# Designing a minibinder against a Thiodictyon diguanylate cyclase

The target is a diguanylate cyclase from Thiodictyon.

Target sequence: MLDPRPKVLVVEDNRTNVGILVGLLNEARARALPLAAMMLDIDHFKRVNDQYGHARGDEVLRRVADALRDQTDGRDLCARVGGEEFALLLAVADDSQAAARAERLRRHLAGVVLDTPRGPLSVTVSIGVSALTADCDSLDTLLAQADDRLYTAKRGGRNRVCAGA

Starting binder sequence: SSKLMIVLIMILIAAGRADLMTIDELEWIIGLTEMLIRDLERKIANGQASPEIEEMLKLAKEIYEEYKEEYEKKKRRQ

Here is the predicted structure of the unmutated complex.
Amino acid sequence: MLDPRPKVLVVEDNRTNVGILVGLLNEARARALPLAAMMLDIDHFKRVNDQYGHARGDEVLRRVADALRDQTDGRDLCARVGGEEFALLLAVADDSQAAARAERLRRHLAGVVLDTPRGPLSVTVSIGVSALTADCDSLDTLLAQADDRLYTAKRGGRNRVCAGA
Amino acid sequence: SSKLMIVLIMILIAAGRADLMTIDELEWIIGLTEMLIRDLERKIANGQASPEIEEMLKLAKEIYEEYKEEYEKKKRRQ
């Protein structure tokens, strides 16, 4: 539990406090950083490869990556971290905002359709979400929570978001 | 852990486009990089040091300086 009261800082008149000021700013910045993590898996991706071949699976991966880029902006980071797994870091301040972003992303990705000789191919995604909070104040914890919630979303039936509260 | 490596890779990829980032975007990614450095230093302090973690920390500090340089350059143009 963090003390919510800001410290009073006197910068101009006290050179011996420069190190303390830098430390306080770094603490406040780290605690105030708007940050959420999402771990995203493409549902049943092995079935896509098995039924449509790896070329079509690669096309699904490219379309998902393109959709993720279209749905993110300059304070968002996105990377593929596994064969069908993606990670995002977003500049959002709380679980409610992060969950809303993830749900919009899930719905958008469900609308992505590839034309194939066997007919239209679409996929869904499962997403685990965590936001930086008073109880989640490190990158390790943030990412571990998102990963645990992704697992929960997959066990809960896939094609869903699992986020805080 | 491997999760912190994911963050490092994402920050590395973004660094290739740092000249296109706004001041607000640079401030955010500098904060993220500081958080990564803190987590890595915490692991070392807690007895979880490894050659991998030390190399990650070195690279994170180098990337941090690159972002700070771009940030200062953009602040000067204002």
């Amino acid at each position: 539990m963090l003390d919510p009261r800001p410290k009073v800082l006197v910068v101009e008149d006290n050179r011996t406090n420069v190190g303390i000021l830098v430390g306080l700013l770094n603490e406040a910045r780290a605690r105030a950083l708007p940050l959420a993590a999402m771990m995203l898996d493409i549902d049943h991706f092995k079935r896509v490869n098995d039924q449509y071949g790896h070329a079509r699976g690669d096309e699904v991966l490219r379309r998902v990556a393109d959709a993720l880029r279209d749905q993110t902006d300059g304070r968002d980071l996105c990377a593929r971290v596994g064969g069908e797994e993606f990670a995002l870091l977003l500049a959002v301040a709380d679980d409610s905002q992060a969950a809303a972003r993830a749900e919009r992303l899930r719905r958008h990705l469900a609308g992505v359709v590839l034309d194939t000789p066997r007919g239209p191919l679409s996929v869904t995604v499962s997403i685990g979400v965590s936001a930086l909070t008073a109880d989640c104040d490190s990158l390790d914890t943030l990412l571990a929570q998102a990963d645990d919630r992704l697992y929960t979303a997959k066990r809960g039936g896939r094609n869903r978001v699992c986020a805080g509260a | 852990s491997s999760k912190l490596m994911i963050v490092l890779i994402m920050i590395l990829i973004a660094a290739g486009r740092a000249d296109l980032m706004t001041i607000d975007e640079l401030e955010w990614i500098i904060g993220l990089t500081e958080m990564l450095i803190r987590d890595l230093e915490r692991k070392i302090a807690n007895g979880q040091a490894s050659p991998e973690i030390e190399e990650m920390l070195k690279l994170a500090k180098e990337i941090y300086e690159e972002y700070k340089e771009e940030y200062e350059k953009k602040k000067r143009r204002q």

All structures and outcomes here are computed predictions, and none of the binders has been made or tested.

## Round 1: E25Y and D39W

In the starting design, our first baseline, Glu25 rests against target Gly74 and Arg75. Binder Asp39 contacts target Ser138 and Leu139 and hydrogen-bonds to the backbone of Leu139 and Asp140. With E25Y and D39W, the design scores far below the baseline and is dropped.

The pose shifts, leaving Tyr25 with only target Arg75 and Trp39 with only target Asp140. The backbone hydrogen bonds disappear, as does binder Lys43's salt bridge to target Asp140. Losing these polar anchors is a plausible cause, though either substitution could contribute.

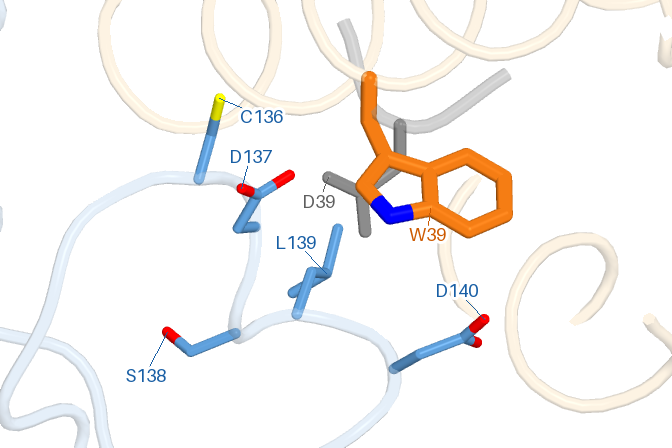
D39W beside target Ser138, Leu139 and Asp140, with the old side chain gray, the new one orange and target residues blue. Throughout, dashed lines are the polar contacts of just the one model drawn; the text counts only contacts that most of the models share.

## Round 2: L32A and R42G

Both substitutions fall in the binder's second helix, where Leu32 sits against target Leu35, Leu89 and Leu139, and Arg42 grazes target Ser138. The pair underperforms badly in silico, so the baseline stands.

The variant cannot be placed confidently on the target. Alanine probably leaves a hole among the leucines, and glycine may also loosen the helix.

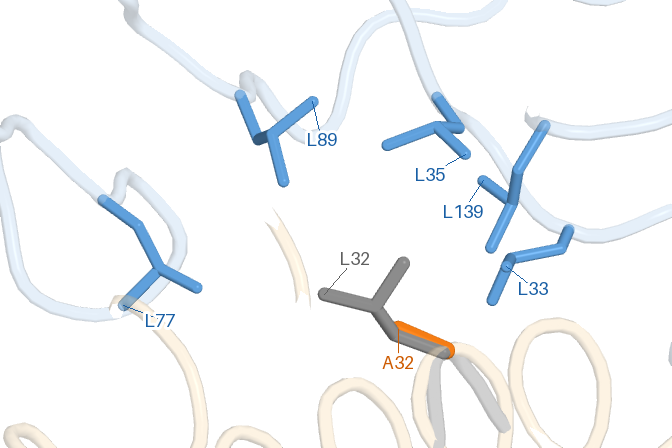
L32A overlaid on the baseline pose, near target Leu35, Leu89 and Leu139.

## Round 3: K3Y and L20K

In the binder's first helix, Lys3 lies against target Leu143 and forms a salt bridge with Asp147, while binder Leu20 has no consistent partner. Together, K3Y and L20K are predicted to boost binding greatly, and both enter the baseline.

In a shifted pose, Tyr3 covers target Leu143, Ala144 and Asp147 and hydrogen-bonds to that aspartate. Binder Val7 picks up target Leu139, while binder Leu32 and Asp39 stop packing against it and Asp39 loses one backbone hydrogen bond. Broader coverage of the target helix may explain the gain, but L20K could share the credit.

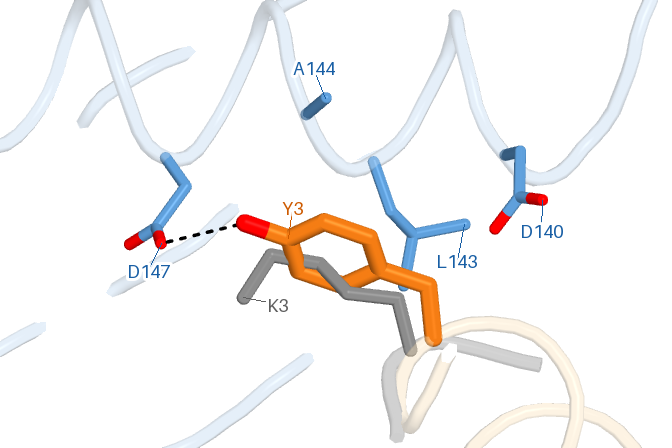
K3Y with target Asp140, Leu143, Ala144 and Asp147.

## Round 4: L4A and I6T

Binder Leu4 contacts target Leu139 and Asp140, and binder Ile6 meets target Val81. Replacing them with alanine and threonine comes out far behind in the prediction, and neither substitution is kept.

Ala4 only brushes target Asp140, Thr6 still reaches target Val81, and binder Tyr3 stops packing against target Asp147. The smaller side chains presumably bury less nonpolar surface.

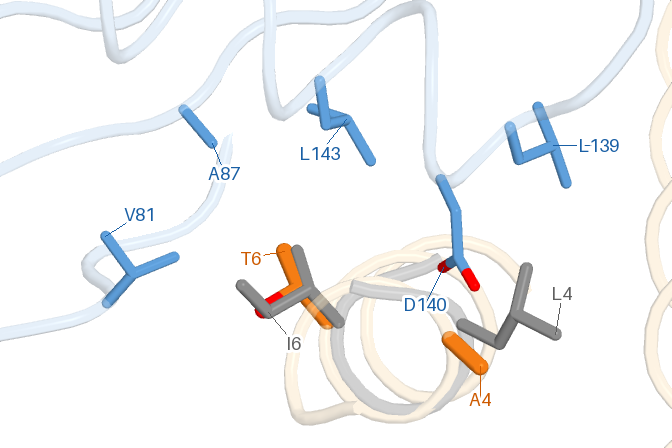
L4A and I6T near target Val81, Leu139 and Asp140.

## Round 5: E25Y and W28V

Binder Glu25 borders target Gly74 and Arg75. Binder Trp28 nestles among target Leu33, Pro34, Arg75, Leu77, Leu89, Leu90 and Ala91, with a hydrogen bond to the Pro34 backbone. Combining E25Y with W28V is predicted to be strongly deleterious, and the baseline is unchanged.

No reliable pose emerges. Valine can supply neither the indole's broad surface nor its hydrogen bond, making W28V the natural suspect, although E25Y also featured in round 1.

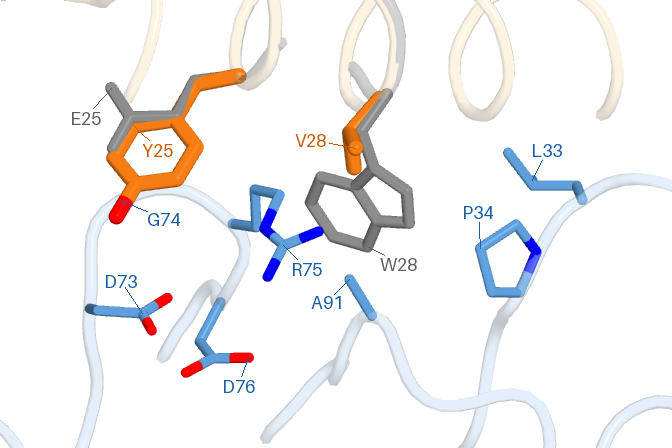
W28V and E25Y overlaid on the baseline pose, near target Pro34, Gly74 and Arg75.

## Round 6: W28A and L36W

This round removes the binder's tryptophan from the pocket by target Pro34 and introduces one at binder Leu36, which touches target Leu139. The variant scores far below the baseline and is discarded.

Again the binding mode is uncertain. A tryptophan two turns along apparently cannot make up for the emptied pocket, and its bulk may cause trouble of its own.

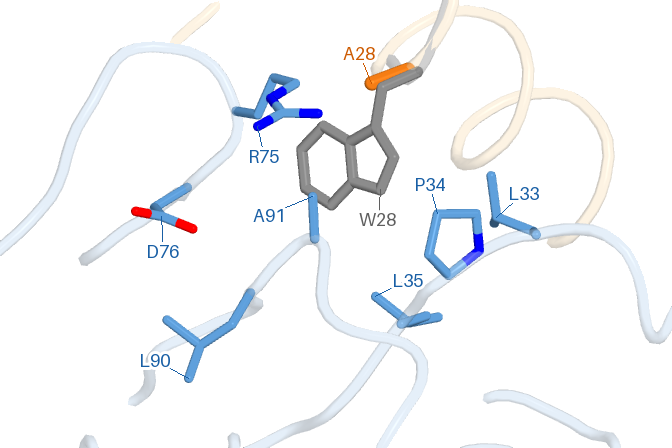
W28A overlaid on the baseline pose, among target Leu33, Pro34, Arg75 and Ala91.

## Round 7: I13Q and M35L

Binder Ile13 makes no lasting target contact, whereas Met35 lies across target Leu132, Ser138 and Leu139. The design carrying I13Q and M35L outperforms the baseline in silico and replaces it.

Gln13 just reaches target Cys78 and Ala79. Binder Leu35 keeps both target leucines and gives up Ser138. Leucine, being less flexible than methionine, may settle into this nonpolar patch at a lower entropic cost, but the contacts do not show which substitution helps.

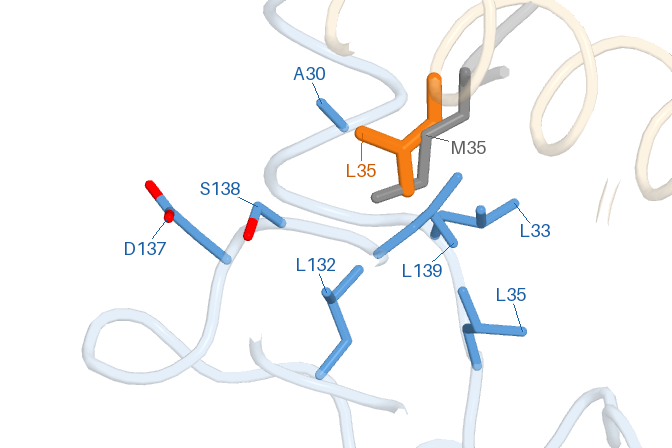
M35L with target Leu132, Ser138 and Leu139.

## Round 8: A14V and L35P

Binder Ala14 lightly touches target Leu77, and the newly installed Leu35 leans on target Leu132 and Leu139. A14V with L35P is predicted to diminish binding sharply, so neither is carried forward.

The model finds no convincing placement. Proline lacks a backbone NH and likely disrupts the second helix within the interface. Crowding by valine may add to that.

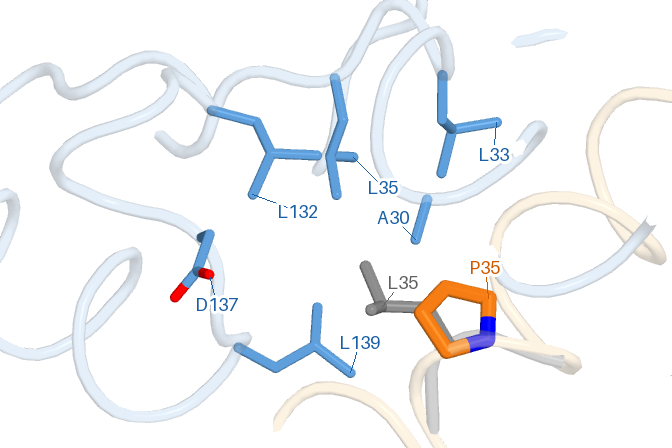
L35P overlaid on the baseline pose, near target Leu132 and Leu139.

## Round 9: E25S and E34A

Two binder glutamates change: Glu25, beside target Gly74 and Arg75, and Glu34, which touches target Asn26 and forms a salt bridge with Arg29. The pair is predicted to be neutral, and the baseline stays.

Ser25 retains only glancing contact, and Ala34 has no stable partner. These interactions seem to contribute little, perhaps because water competes well for charged groups.

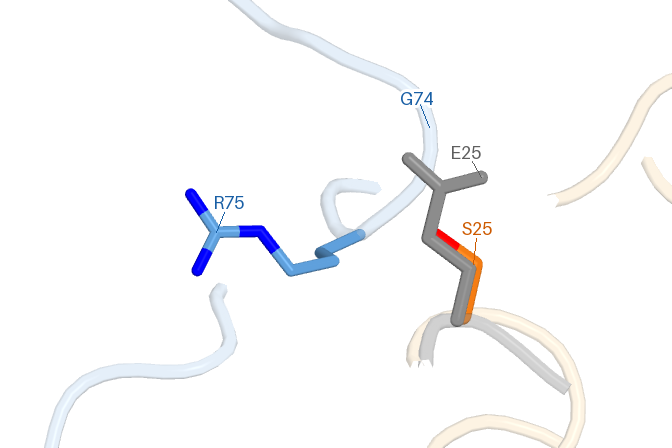
E25S beside target Gly74 and Arg75.

## Round 10: Y3R and E34A

Binder Tyr3 now contacts target Asp140, Leu143 and Ala144 and hydrogen-bonds to Asp147. Y3R comes with E34A, which removes the bridge to target Arg29. The result scores about level with the baseline and is not adopted.

Arg3 keeps target Leu143 and Ala144 without the hydrogen bond, Ala34 touches target Asn26, and binder Met10 loses target Ala87. An aromatic ring thus looks optional at position 3. Reaching target Ala144, as tyrosine and arginine do but the starting lysine does not, may matter more.

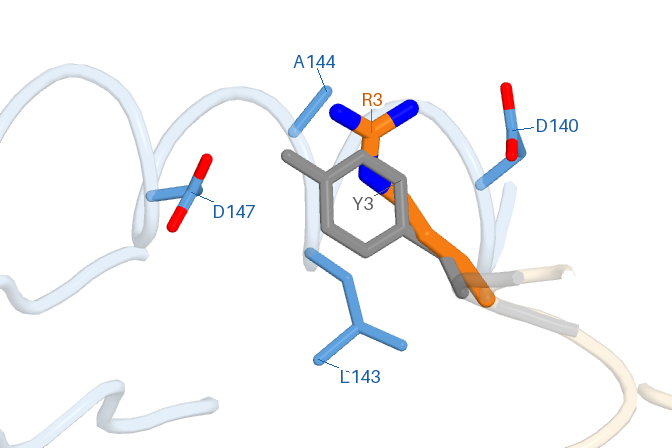
Y3R with target Asp140, Leu143, Ala144 and Asp147.

## Round 11: Q13N and E34A

Q13N shortens a binder side chain that skims target Cys78 and Ala79, while E34A again takes away target Arg29's partner. Predicted binding is essentially unchanged, and the baseline holds.

Neither new residue engages the target consistently, and binder Met10 again loses target Ala87. Gln13's light contacts appear dispensable, which tentatively points toward M35L in round 7.

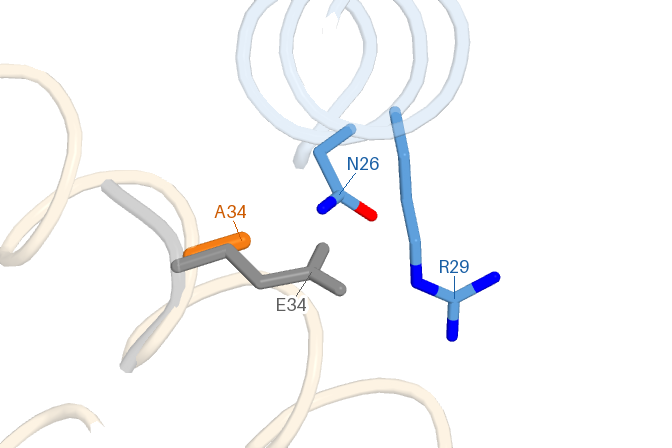
E34A beside target Asn26 and Arg29.

## Round 12: D19Y and E34A

Binder Asp19 has no regular target contact, unlike Glu34 with its target partners Asn26 and Arg29. D19Y plus E34A comes out about even in the prediction and is set aside.

Neither Tyr19 nor Ala34 holds a contact, so the added ring probably has nothing to bury itself against.

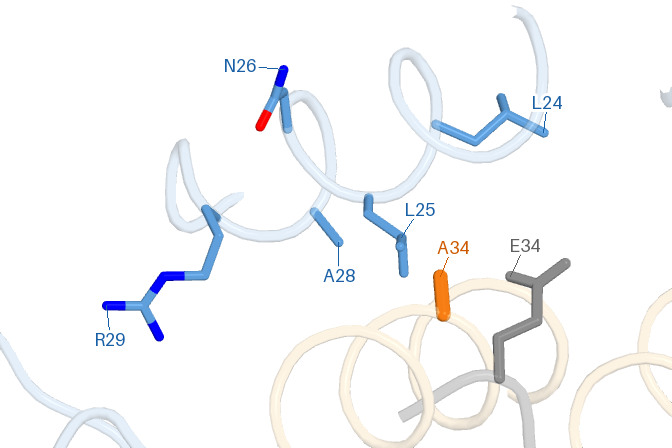
E34A with target Leu25, Asn26, Ala28 and Arg29.

## Round 13: E34A and E66Q

The same substitution opposite target Asn26 and Arg29 is paired with E66Q, at a site in the binder's third helix with no persistent target contact. In silico the variant roughly matches the baseline, which is retained.

Ala34 touches target Asn26, and Gln66 remains unengaged. Across several pairings, then, the salt bridge to target Arg29 looks expendable.

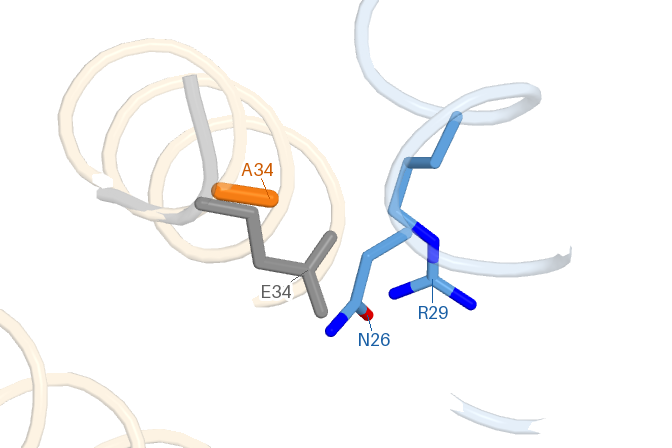
E34A near target Asn26 and Arg29.

## Round 14: I29V and L36F

Binder Ile29 contacts target Leu77, and binder Leu36 contacts target Leu139. Shrinking one with I29V and enlarging the other with L36F is predicted to be neutral, leaving the baseline in place.

Val29 loses its contact, while Phe36 keeps target Leu139. Binder Leu32 gains that leucine, and binder Arg42 bridges to target Asp137. Meanwhile, binder Leu4 and Val7 lose target Leu139 and Leu89, respectively. The gains and losses may simply cancel.

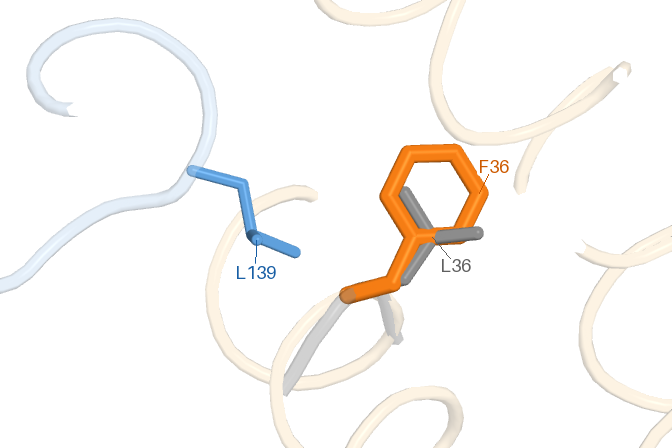
L36F beside target Leu139.

## Round 15: I30L and L35E

Binder Ile30 has no consistent target partner, while binder Leu35 sits against target Leu132 and Leu139. With I30L and L35E, the design underperforms by a wide margin in silico and is dropped.

Leu30 stays unengaged, and Glu35 keeps only target Leu139. Binder Asp39 gains packing there, while binder Glu34 loses its salt bridge. The likeliest cost is stripping water from a carboxylate to place it among leucines.

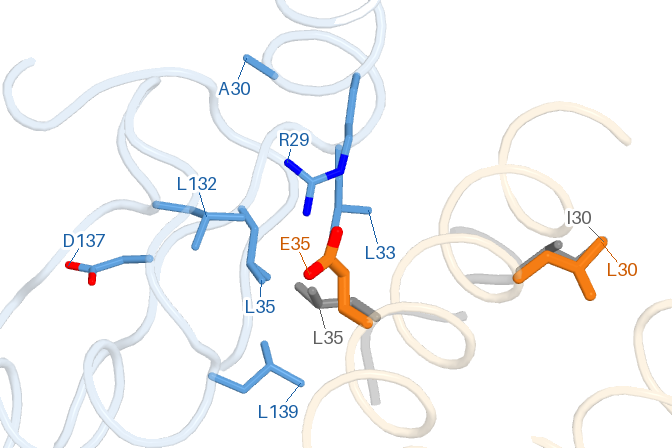
L35E and I30L with target Arg29, Leu132 and Leu139.

## Round 16: E25K and L35E

E25K reverses the binder's charge beside target Gly74 and Arg75, and L35E again replaces the leucine facing target Leu132 and Leu139. This variant comes out far behind in the prediction and is not kept.

The pose shifts, and Lys25 hydrogen-bonds to the backbone of target Gly74 and Asp76. Binder Trp28 and Leu32 gain leucine contacts as Val7 and Ile29 lose them. Glu35 again misses target Leu132, and its presence in two large setbacks suggests that this patch disfavors a negative charge.

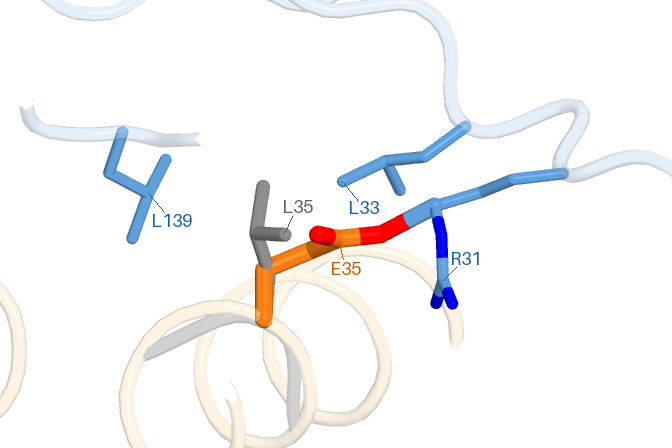
L35E near target Arg31, Leu33 and Leu139, with the old binder overlaid on the new pose.

## The final design and what the target favors

The best design is the baseline from round 7, which carries K3Y, I13Q, L20K and M35L. It scores far above the start, and its interface is predicted with confidence.

Final sequence: SSYLMIVLIMILQAAGRADKMTIDELEWIIGLTELLIRDLERKIANGQASPEIEEMLKLAKEIYEEYKEEYEKKKRRQ

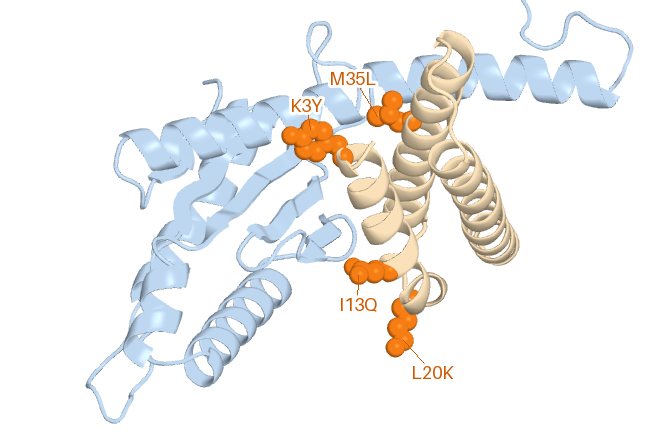
The final complex, with the target pale blue, the binder pale orange and side chains that differ from the start as orange spheres.

The predictions favor a hydrophobic face spread over two binder helices. On the second, they favor tryptophan at position 28, hydrogen-bonded to the target Pro34 backbone, and leucines at 32 and 35 against the target's own leucines. Position 36 accepts leucine or, alongside I29V, phenylalanine. On the first helix, they favor nonpolar bulk at 4 and 6, and a side chain at 3, tyrosine or arginine, that reaches target Leu143 and Ala144. Binder Val7 and Met10 also line the modelled interface, though neither is varied.

Among polar contacts, binder Asp39's hydrogen bond to the target Leu139 backbone and Lys43's bridge to target Asp140 look worth keeping, on indirect evidence. Binder Glu34 appears dispensable, and positions 13, 19 and 66 tolerate the substitutions tried. Position 25 tolerates serine.

Because the substitutions come in pairs, individual assignments remain inferences. With that caveat, the predictions argue against shrinking the main hydrophobic side chains, putting a bulky aromatic at binder position 39, or placing proline or glutamate at binder position 35.